Designing a minibinder against a GCN5-related N-acetyltransferase

The target was a GCN5-related N-acetyltransferase from Eubacteriales, possibly one domain of a larger protein. Its site combined a glycine-rich loop, neighboring loops and strands, and a helix bearing arginines and hydrophobic side chains. All structures and outcomes here were computed, not measured.

Target sequence: MNINFRKFRESDREDYLRMANSFYSPPAVLHKPDEAVFIANFNEALKPDGRLIAYIVEADGKTAGFGFSSLKFETEVGGMTLWLEELYIKPEYRGCGIGGSYFEFVKSEFGGKVKRIRLEVGPENVGAIRLYERNGFDFLDYRQMIIDY

Starting binder, a helical protein of 94 residues: SAYTEKLAKMTPEEQLEEVEEIFGDLDLLSPFFPEDKLEKALELAEEFRSAVESGASSEELKEKMDAFLDLSDDMFMDLAGGKDPGSKYLAKNR

A model of the two together, with the target as the first chain:
Amino acid sequence: MNINFRKFRESDREDYLRMANSFYSPPAVLHKPDEAVFIANFNEALKPDGRLIAYIVEADGKTAGFGFSSLKFETEVGGMTLWLEELYIKPEYRGCGIGGSYFEFVKSEFGGKVKRIRLEVGPENVGAIRLYERNGFDFLDYRQMIIDY
Amino acid sequence: SAYTEKLAKMTPEEQLEEVEEIFGDLDLLSPFFPEDKLEKALELAEEFRSAVESGASSEELKEKMDAFLDLSDDMFMDLAGGKDPGSKYLAKNR
């Protein structure tokens, strides 16, 4: 399987919207975001100077998924942090090493430019936590709080 | 890696417990995986169990452990990357 990661193009719009709907659907999510959220994410992904670092995942020349990350300056480390935001792999492409290839790709692209890579994982997803620990992740001991506007 | 060093200090029976826990975690997320991948993961876990029970060499145990972890890591990593669907699913079912 030939795996490739490339920037978003306008022609990806329908495929992305379909994938985003799948990502935020059962069994994972019962109450998905407004489609306006997906459109905003796509438009940000198209911007060459946008805040969203975005890749289309291709397998054997076909769209297999997408990945979102962002950069944030974090004062705790005195430098940039890469936030892994979302990775979606279409069900038919799962278990083929694409997720691992994506993680190595982002490490290669950003590892010399950032002080930290971070992500979010639910406490009940013990398998994913074990995976992340095998890959060198440790927990930060903070709880997240929000105000939505 | 630190995890590889941790495995090397485990007895074969402790390694088997680890393999069985990892498979159990994959099985909890079965709706996200192709059926043939989950069946392959079970097959590899059972091959490791058989190797432990037969007193296989440390080299054979390592080979079978690596095969299982390569597949299980691939499966989990496809769901990884931040706001992962596995975490959302498990939170709603617990």

Each variant was built on the best design so far, called the template, and compared with it. Edits always refer to the binder.

Variant 1. The edits were glycine 86 to methionine and lysine 88 to glutamate, and according to the prediction, this variant bound better than the starting template. Gly86 had only grazed the target's Asn125, whereas methionine rested against its Ala28. Position 88 traded packing on the target's Val29 for a hydrogen bond to the Leu30 backbone. Either could have helped, and both were carried forward.

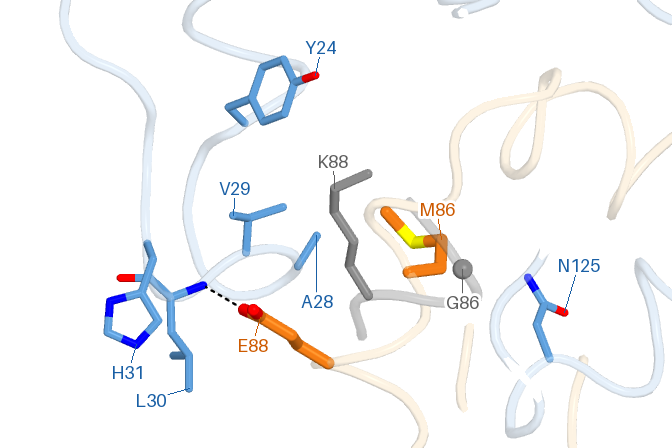
Glycine 86 to methionine and lysine 88 to glutamate near the target's Ala28, Val29 and Leu30, with old side chains gray, new ones orange and target residues blue. These views use one predicted model apiece and draw its polar contacts as dashes; the text follows the consensus of the predictions, so the two can differ.

Variant 2. Changing threonine 4 to aspartate and glutamate 17 to alanine appeared to improve predicted binding. Neither position had touched the target steadily, and afterward Asp4 merely brushed its Arg134. Charge attraction may have contributed, but the contacts explained little. Both edits were kept.

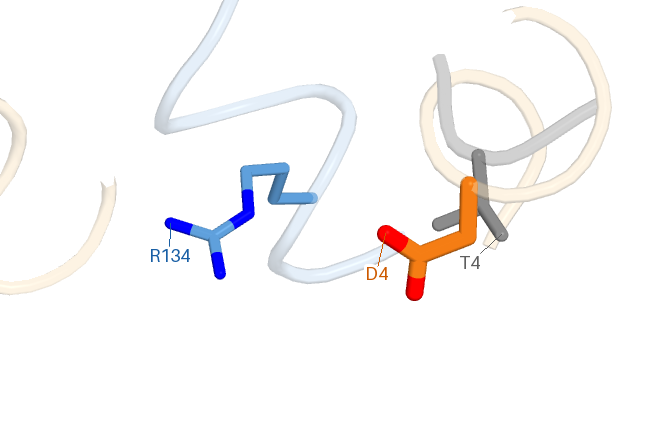
Threonine 4 to aspartate, with the target's Arg134.

Variant 3. The edit of isoleucine 22 to aspartate was computed to be favorable. Isoleucine had lain against the target's Arg130 without answering its charge, while aspartate formed salt bridges with both Arg130 and Arg134. The binder's Glu18 also reached Arg134. This edit stood alone, so it offered good evidence that the arginine pair preferred an acid here. It joined the template.

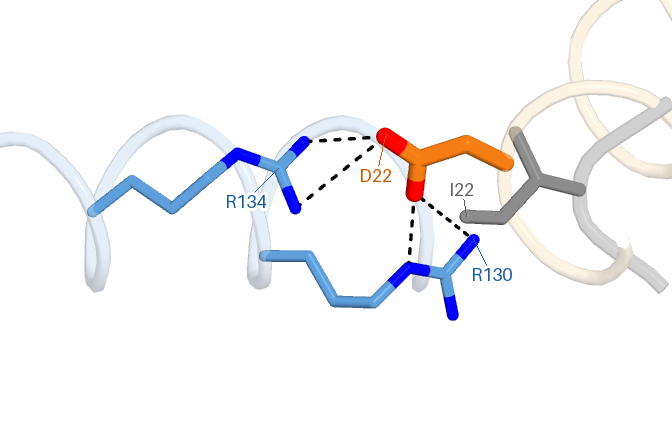
Isoleucine 22 to aspartate, with the target's Arg130 and Arg134.

Variant 4. With phenylalanine 76 changed to leucine, glycine 82 to valine and lysine 92 to tyrosine, predicted affinity fell sharply. Leu76 still packed on the target's Gly127 and Leu131 but lost Ala128, and Tyr92 settled against its Leu30. Val82 met the target's Glu86 and gave up glycine's backbone hydrogen bond to Tyr132. Branched valine may have strained the binder's loop, though no edit was isolated. The template stayed.

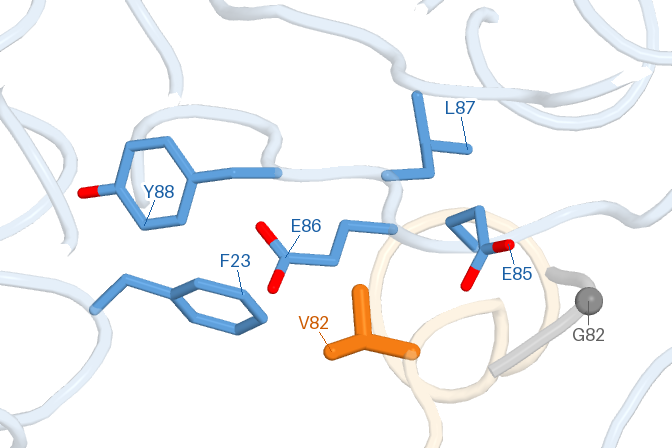
Glycine 82 to valine near the target's Glu85, Glu86 and Leu87, with the old binder laid onto the new pose.

Variant 5. The variant with methionine 77 to tryptophan and lysine 83 to arginine was predicted to bind worse than the template. Tryptophan retained methionine's contacts with the target's Gly99, Phe103, Leu131 and Tyr132, adding Gly100 and Asn135. Arg83 added salt bridges to the target's Glu85 and Glu120 but lost lysine's hydrogen bond to Tyr24. Extra contacts did not mean a better fit, perhaps because the rigid ring crowded its pocket. Both edits were dropped.

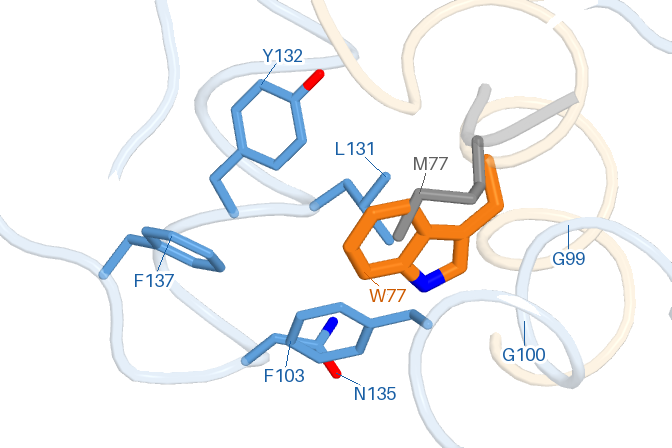
Methionine 77 to tryptophan among the target's Gly99, Phe103, Leu131 and Tyr132.

Variant 6. Changing lysine 37 to arginine and glycine 81 to serine appeared to impair modelled binding. Arg37 still lay against the target's Gly95 but lost the hydrogen bond to its backbone. Ser81 touched the target's Glu86, giving up glycine's backbone pairing with Leu87. Either lost bond could have mattered, and the template was unchanged.

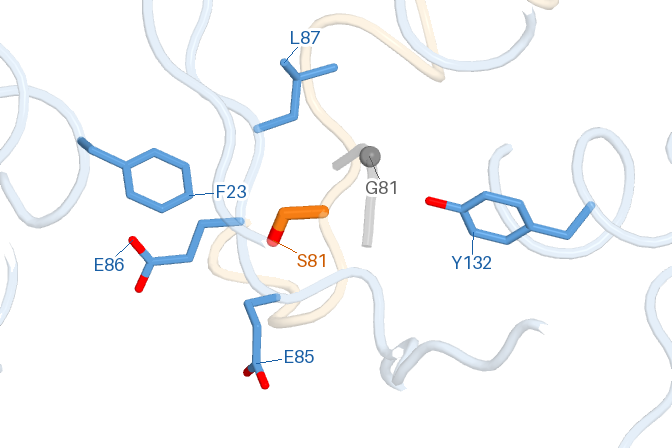
Glycine 81 to serine near the target's Glu86, Leu87 and Tyr132.

Variant 7. For leucine 69 to threonine, the prediction was strongly unfavorable. Both side chains packed on the target's Arg134, so that contact did not explain the drop. Elsewhere, the binder's Asp74 lost hydrogen bonds to the backbone of the target's Cys96 and Ile98. Threonine suits helices less well than leucine and may have unsettled the helix carrying Asp74. Leucine stayed.

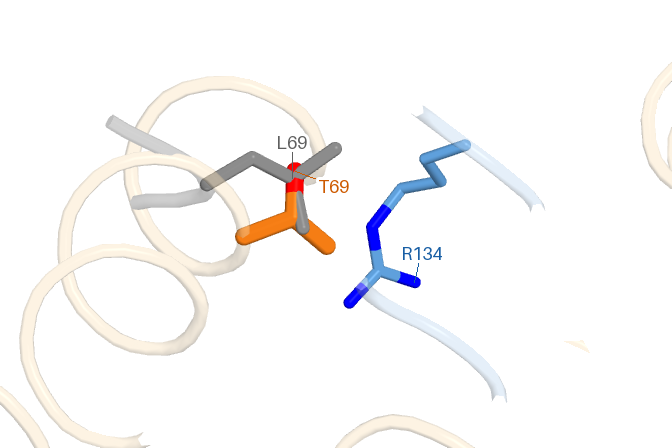
Leucine 69 to threonine, with the target's Arg134.

Variant 8. When glutamate 21 was changed to lysine and arginine 94 to serine, computed affinity slipped. Glu21 had formed a salt bridge with the target's Arg130, and lysine put a like charge there instead. The binder's terminal residue 94 only skimmed the target, at Val126 before and Glu124 after. Repulsion was a plausible cause, although the serine could have contributed. Neither edit was kept.

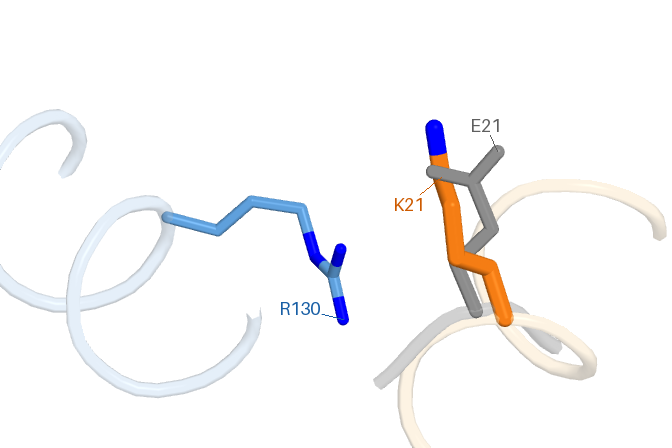
Glutamate 21 to lysine, with the target's Arg130.

Variant 9. This variant combined aspartate 25 to glutamate, aspartate 84 to glutamate and proline 85 to alanine, and according to the prediction it bound better than the template. Glu25 lay across the target's Val126 and Gly127, giving up aspartate's salt bridge to Arg130 while the binder's Glu18 gained one. Glu84 lost hydrogen bonds to the target's Gly122 and Asn125, and Ala85 touched its Phe23 more lightly than proline had. These contacts did not clearly account for the gain. All three edits entered the template.

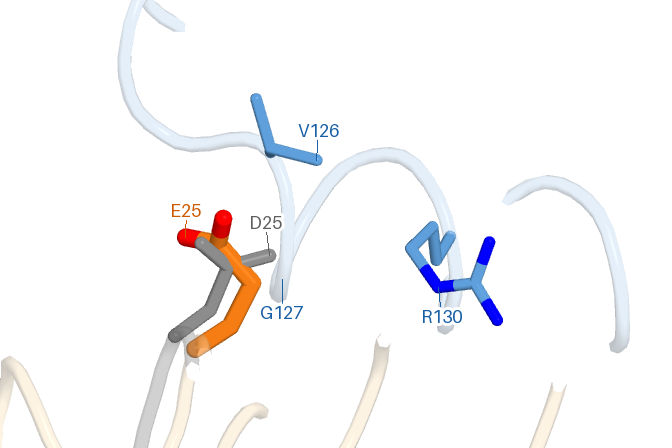
Aspartate 25 to glutamate, with the target's Val126, Gly127 and Arg130.

Variant 10. Changing arginine 94 to methionine appeared to impair predicted binding severely. In the current template, this binder arginine hydrogen-bonded to the backbone of the target's Glu124, whereas methionine made no lasting contact. The single edit suggested that a long, positively charged donor mattered beside this acidic loop. Arginine was retained.

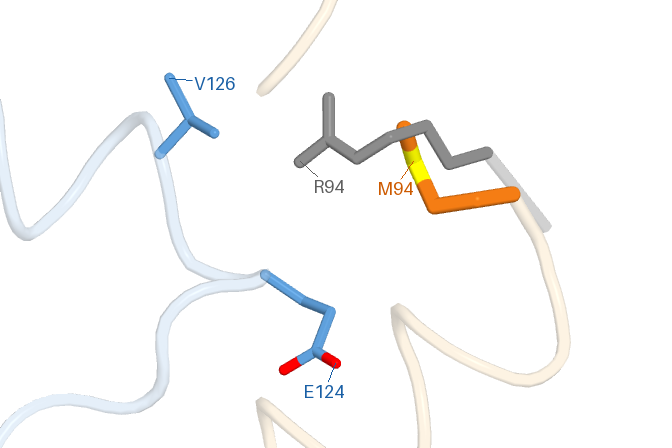
Arginine 94 to methionine, with the target's Glu124 and Val126.

Variant 11. Together, glycine 81 to tyrosine and arginine 94 to tyrosine were computed to be strongly unfavorable. Tyr81 reached in among the target's Leu84, Leu87, Phe103, Leu119 and Tyr132 but, like serine, lost the backbone pairing with Leu87. The binder's Tyr94 lost arginine's bond to the target's Glu124. Since replacing that arginine alone had been costly, Tyr81's share was uncertain. The template stood.

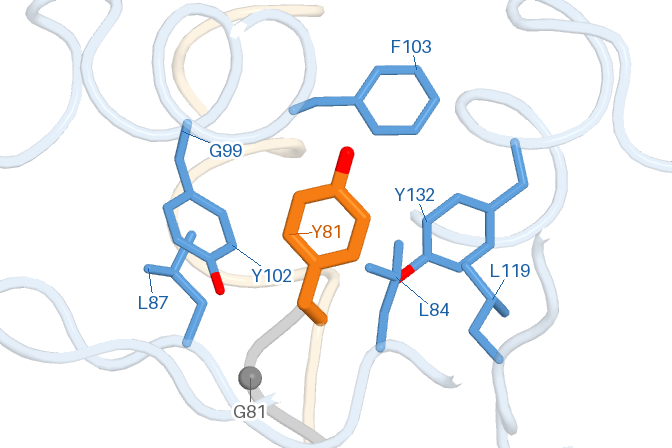
Glycine 81 to tyrosine among the target's Leu84, Leu87, Phe103, Leu119 and Tyr132.

Variant 12. With tyrosine 3 changed to phenylalanine, glutamate 25 to arginine and aspartate 78 to serine, predicted affinity declined. Phe3 still rested on the target's Arg134, and Arg25 on its Val126 and Gly127. Ser78, however, lost aspartate's hydrogen bonds to the backbone of the target's Gly95 and Gly99. That loss, or the added positive charge near the target's Arg130, may have been responsible. The edits were discarded.

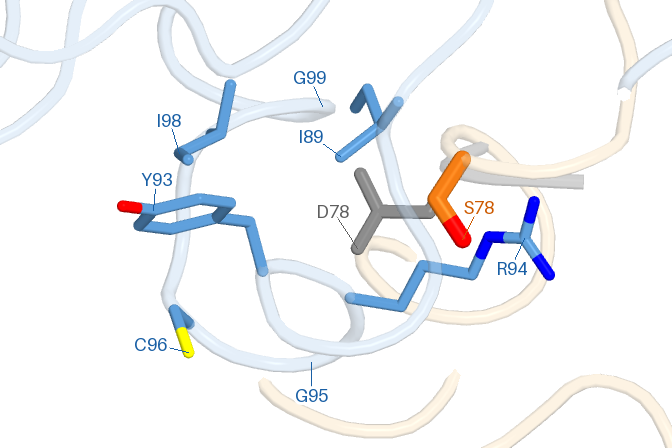
Aspartate 78 to serine near the target's Ile89, Arg94, Gly95 and Gly99.

Variant 13. The variant carrying aspartate 78 to arginine and alanine 85 to valine was predicted to bind far worse than the template. Arg78 lost the same backbone bonds as serine and brought a like charge close to the target's Arg94. Val85 packed more widely than alanine, on the target's Phe23, Tyr24 and Val29. Both variants at position 78 pointed to a need for an acid, though neither isolated it. The template was retained.

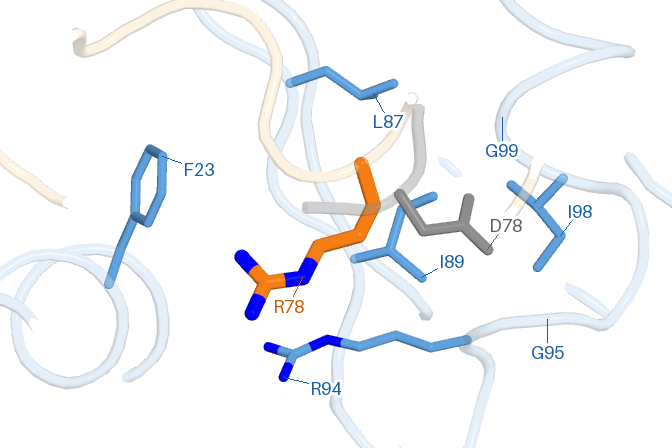
Aspartate 78 to arginine near the target's Ile89, Arg94, Gly95 and Gly99.

Variant 14. Changing aspartate 73 to valine and lysine 83 to valine appeared to weaken modelled binding. Val73 kept contact with the target's Leu131 but lost the salt bridge to Arg134. Val83 packed on the target's Glu120 and Val121 but lost the salt bridge to Glu120. Packing probably could not replace charge pairing at one or both positions, and neither edit was kept.

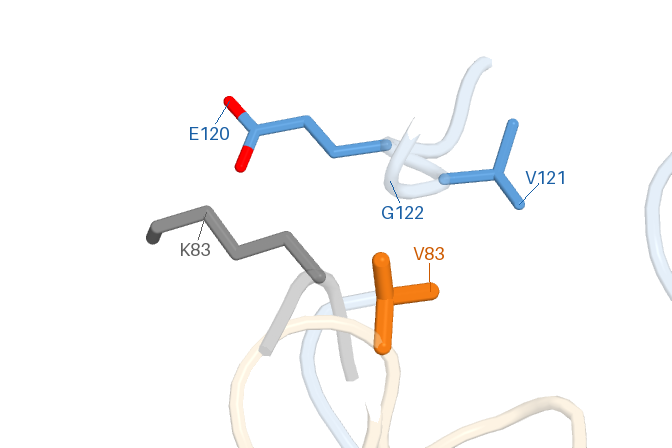
Lysine 83 to valine, with the target's Glu120, Val121 and Gly122.

Variant 15. For leucine 71 to phenylalanine, aspartate 74 to serine and glutamate 88 to leucine, the prediction was strongly unfavorable. Position 71 only grazed the target's Gly95 either way, and Leu88 lost the hydrogen bond to its Leu30. Asp74 had bonded to the target's backbone from Cys96 through Gly100, and serine kept none of this. Such glycine-rich loops often cradle an anion with their amide groups, making the missing carboxylate the likeliest cause. The template stayed.

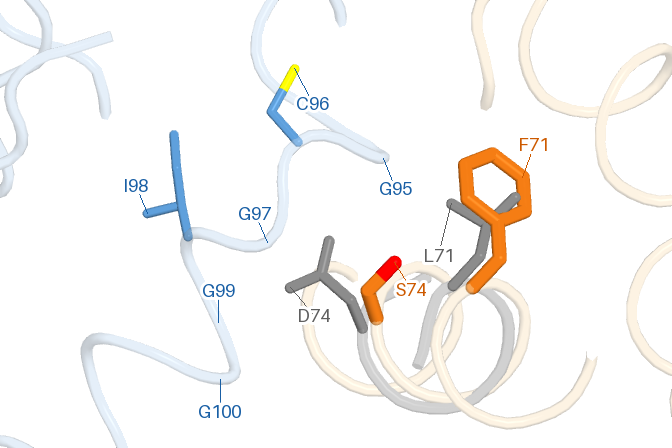
Aspartate 74 to serine and leucine 71 to phenylalanine beside the target's Gly95 through Gly100.

Variant 16. When leucine 90 was changed to arginine, computed affinity slipped. Arginine preserved leucine's packing on the target's Glu124 and Asn125 and added a hydrogen bond to Asn125, so the contacts did not explain the decline. The cost of shedding water from a charged group may have outweighed the new bond. Leucine was kept.

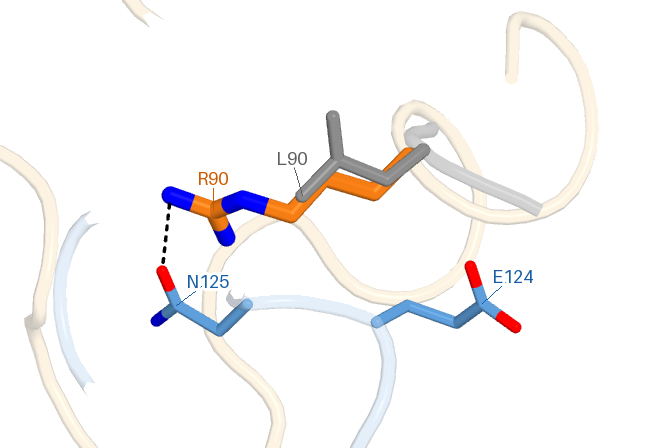
Leucine 90 to arginine, with the target's Glu124 and Asn125.

Variant 17. With phenylalanine 76 to leucine and leucine 79 to glutamine, the variant was predicted to bind about as well as the template. Leu76 preserved packing on the target's Gly127 and Leu131, while Gln79 traded contact with the target's Arg94 for a hydrogen bond to Asn125. The binder's Asp74 lost some backbone bonds without a net penalty. Leu76 thus seemed tolerable, hinting that the other edits had driven the fall in variant 4. The template was unchanged.

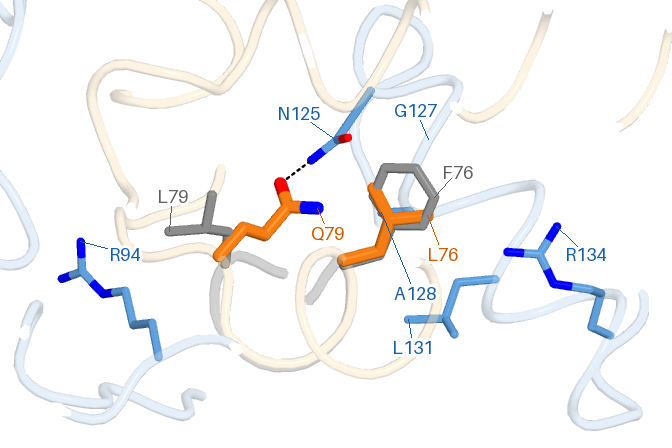
Phenylalanine 76 to leucine and leucine 79 to glutamine near the target's Arg94, Asn125, Gly127 and Leu131.

The best design was variant 9, which also carried the edits of variants 1, 2 and 3. It was predicted to bind far better than the starting design, with a confidently modelled interface.

Final sequence: SAYDEKLAKMTPEEQLAEVEEDFGELDLLSPFFPEDKLEKALELAEEFRSAVESGASSEELKEKMDAFLDLSDDMFMDLAGGKEAMSEYLAKNR

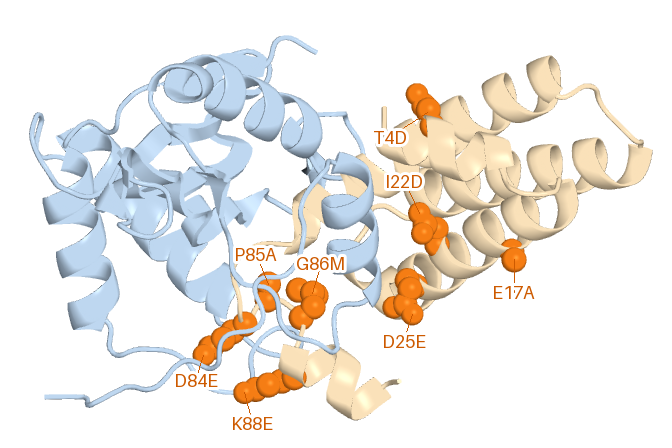
The final complex, with the target pale blue, the binder pale orange and side chains that differ from the start as orange spheres.

The predictions favored acids facing the target's Arg130 and Arg134, most clearly the binder's Asp22, supported by Glu18, Glu21 and Asp73. They also favored the binder's Asp74 and Asp78 against the target's glycine-rich loop, and its Glu88 at the backbone of the target's Leu30, although these were only tested alongside other edits. Positive charge suited the target's acidic patch, with the binder's Lys83 at Glu120 and its Arg94 at Glu124.

Between these polar anchors, the preferred design placed flexible Met77 against the target's Phe103, Leu131 and Tyr132, with phenylalanine or possibly leucine at binder position 76. Single edits supported leucine at 69 and 90, and grouped edits suggested keeping glycine at 81 and 82. The predictions argued against putting positive charge beside the target's arginines, removing side chains that bonded to its backbone, and adding bulk merely to gain contacts.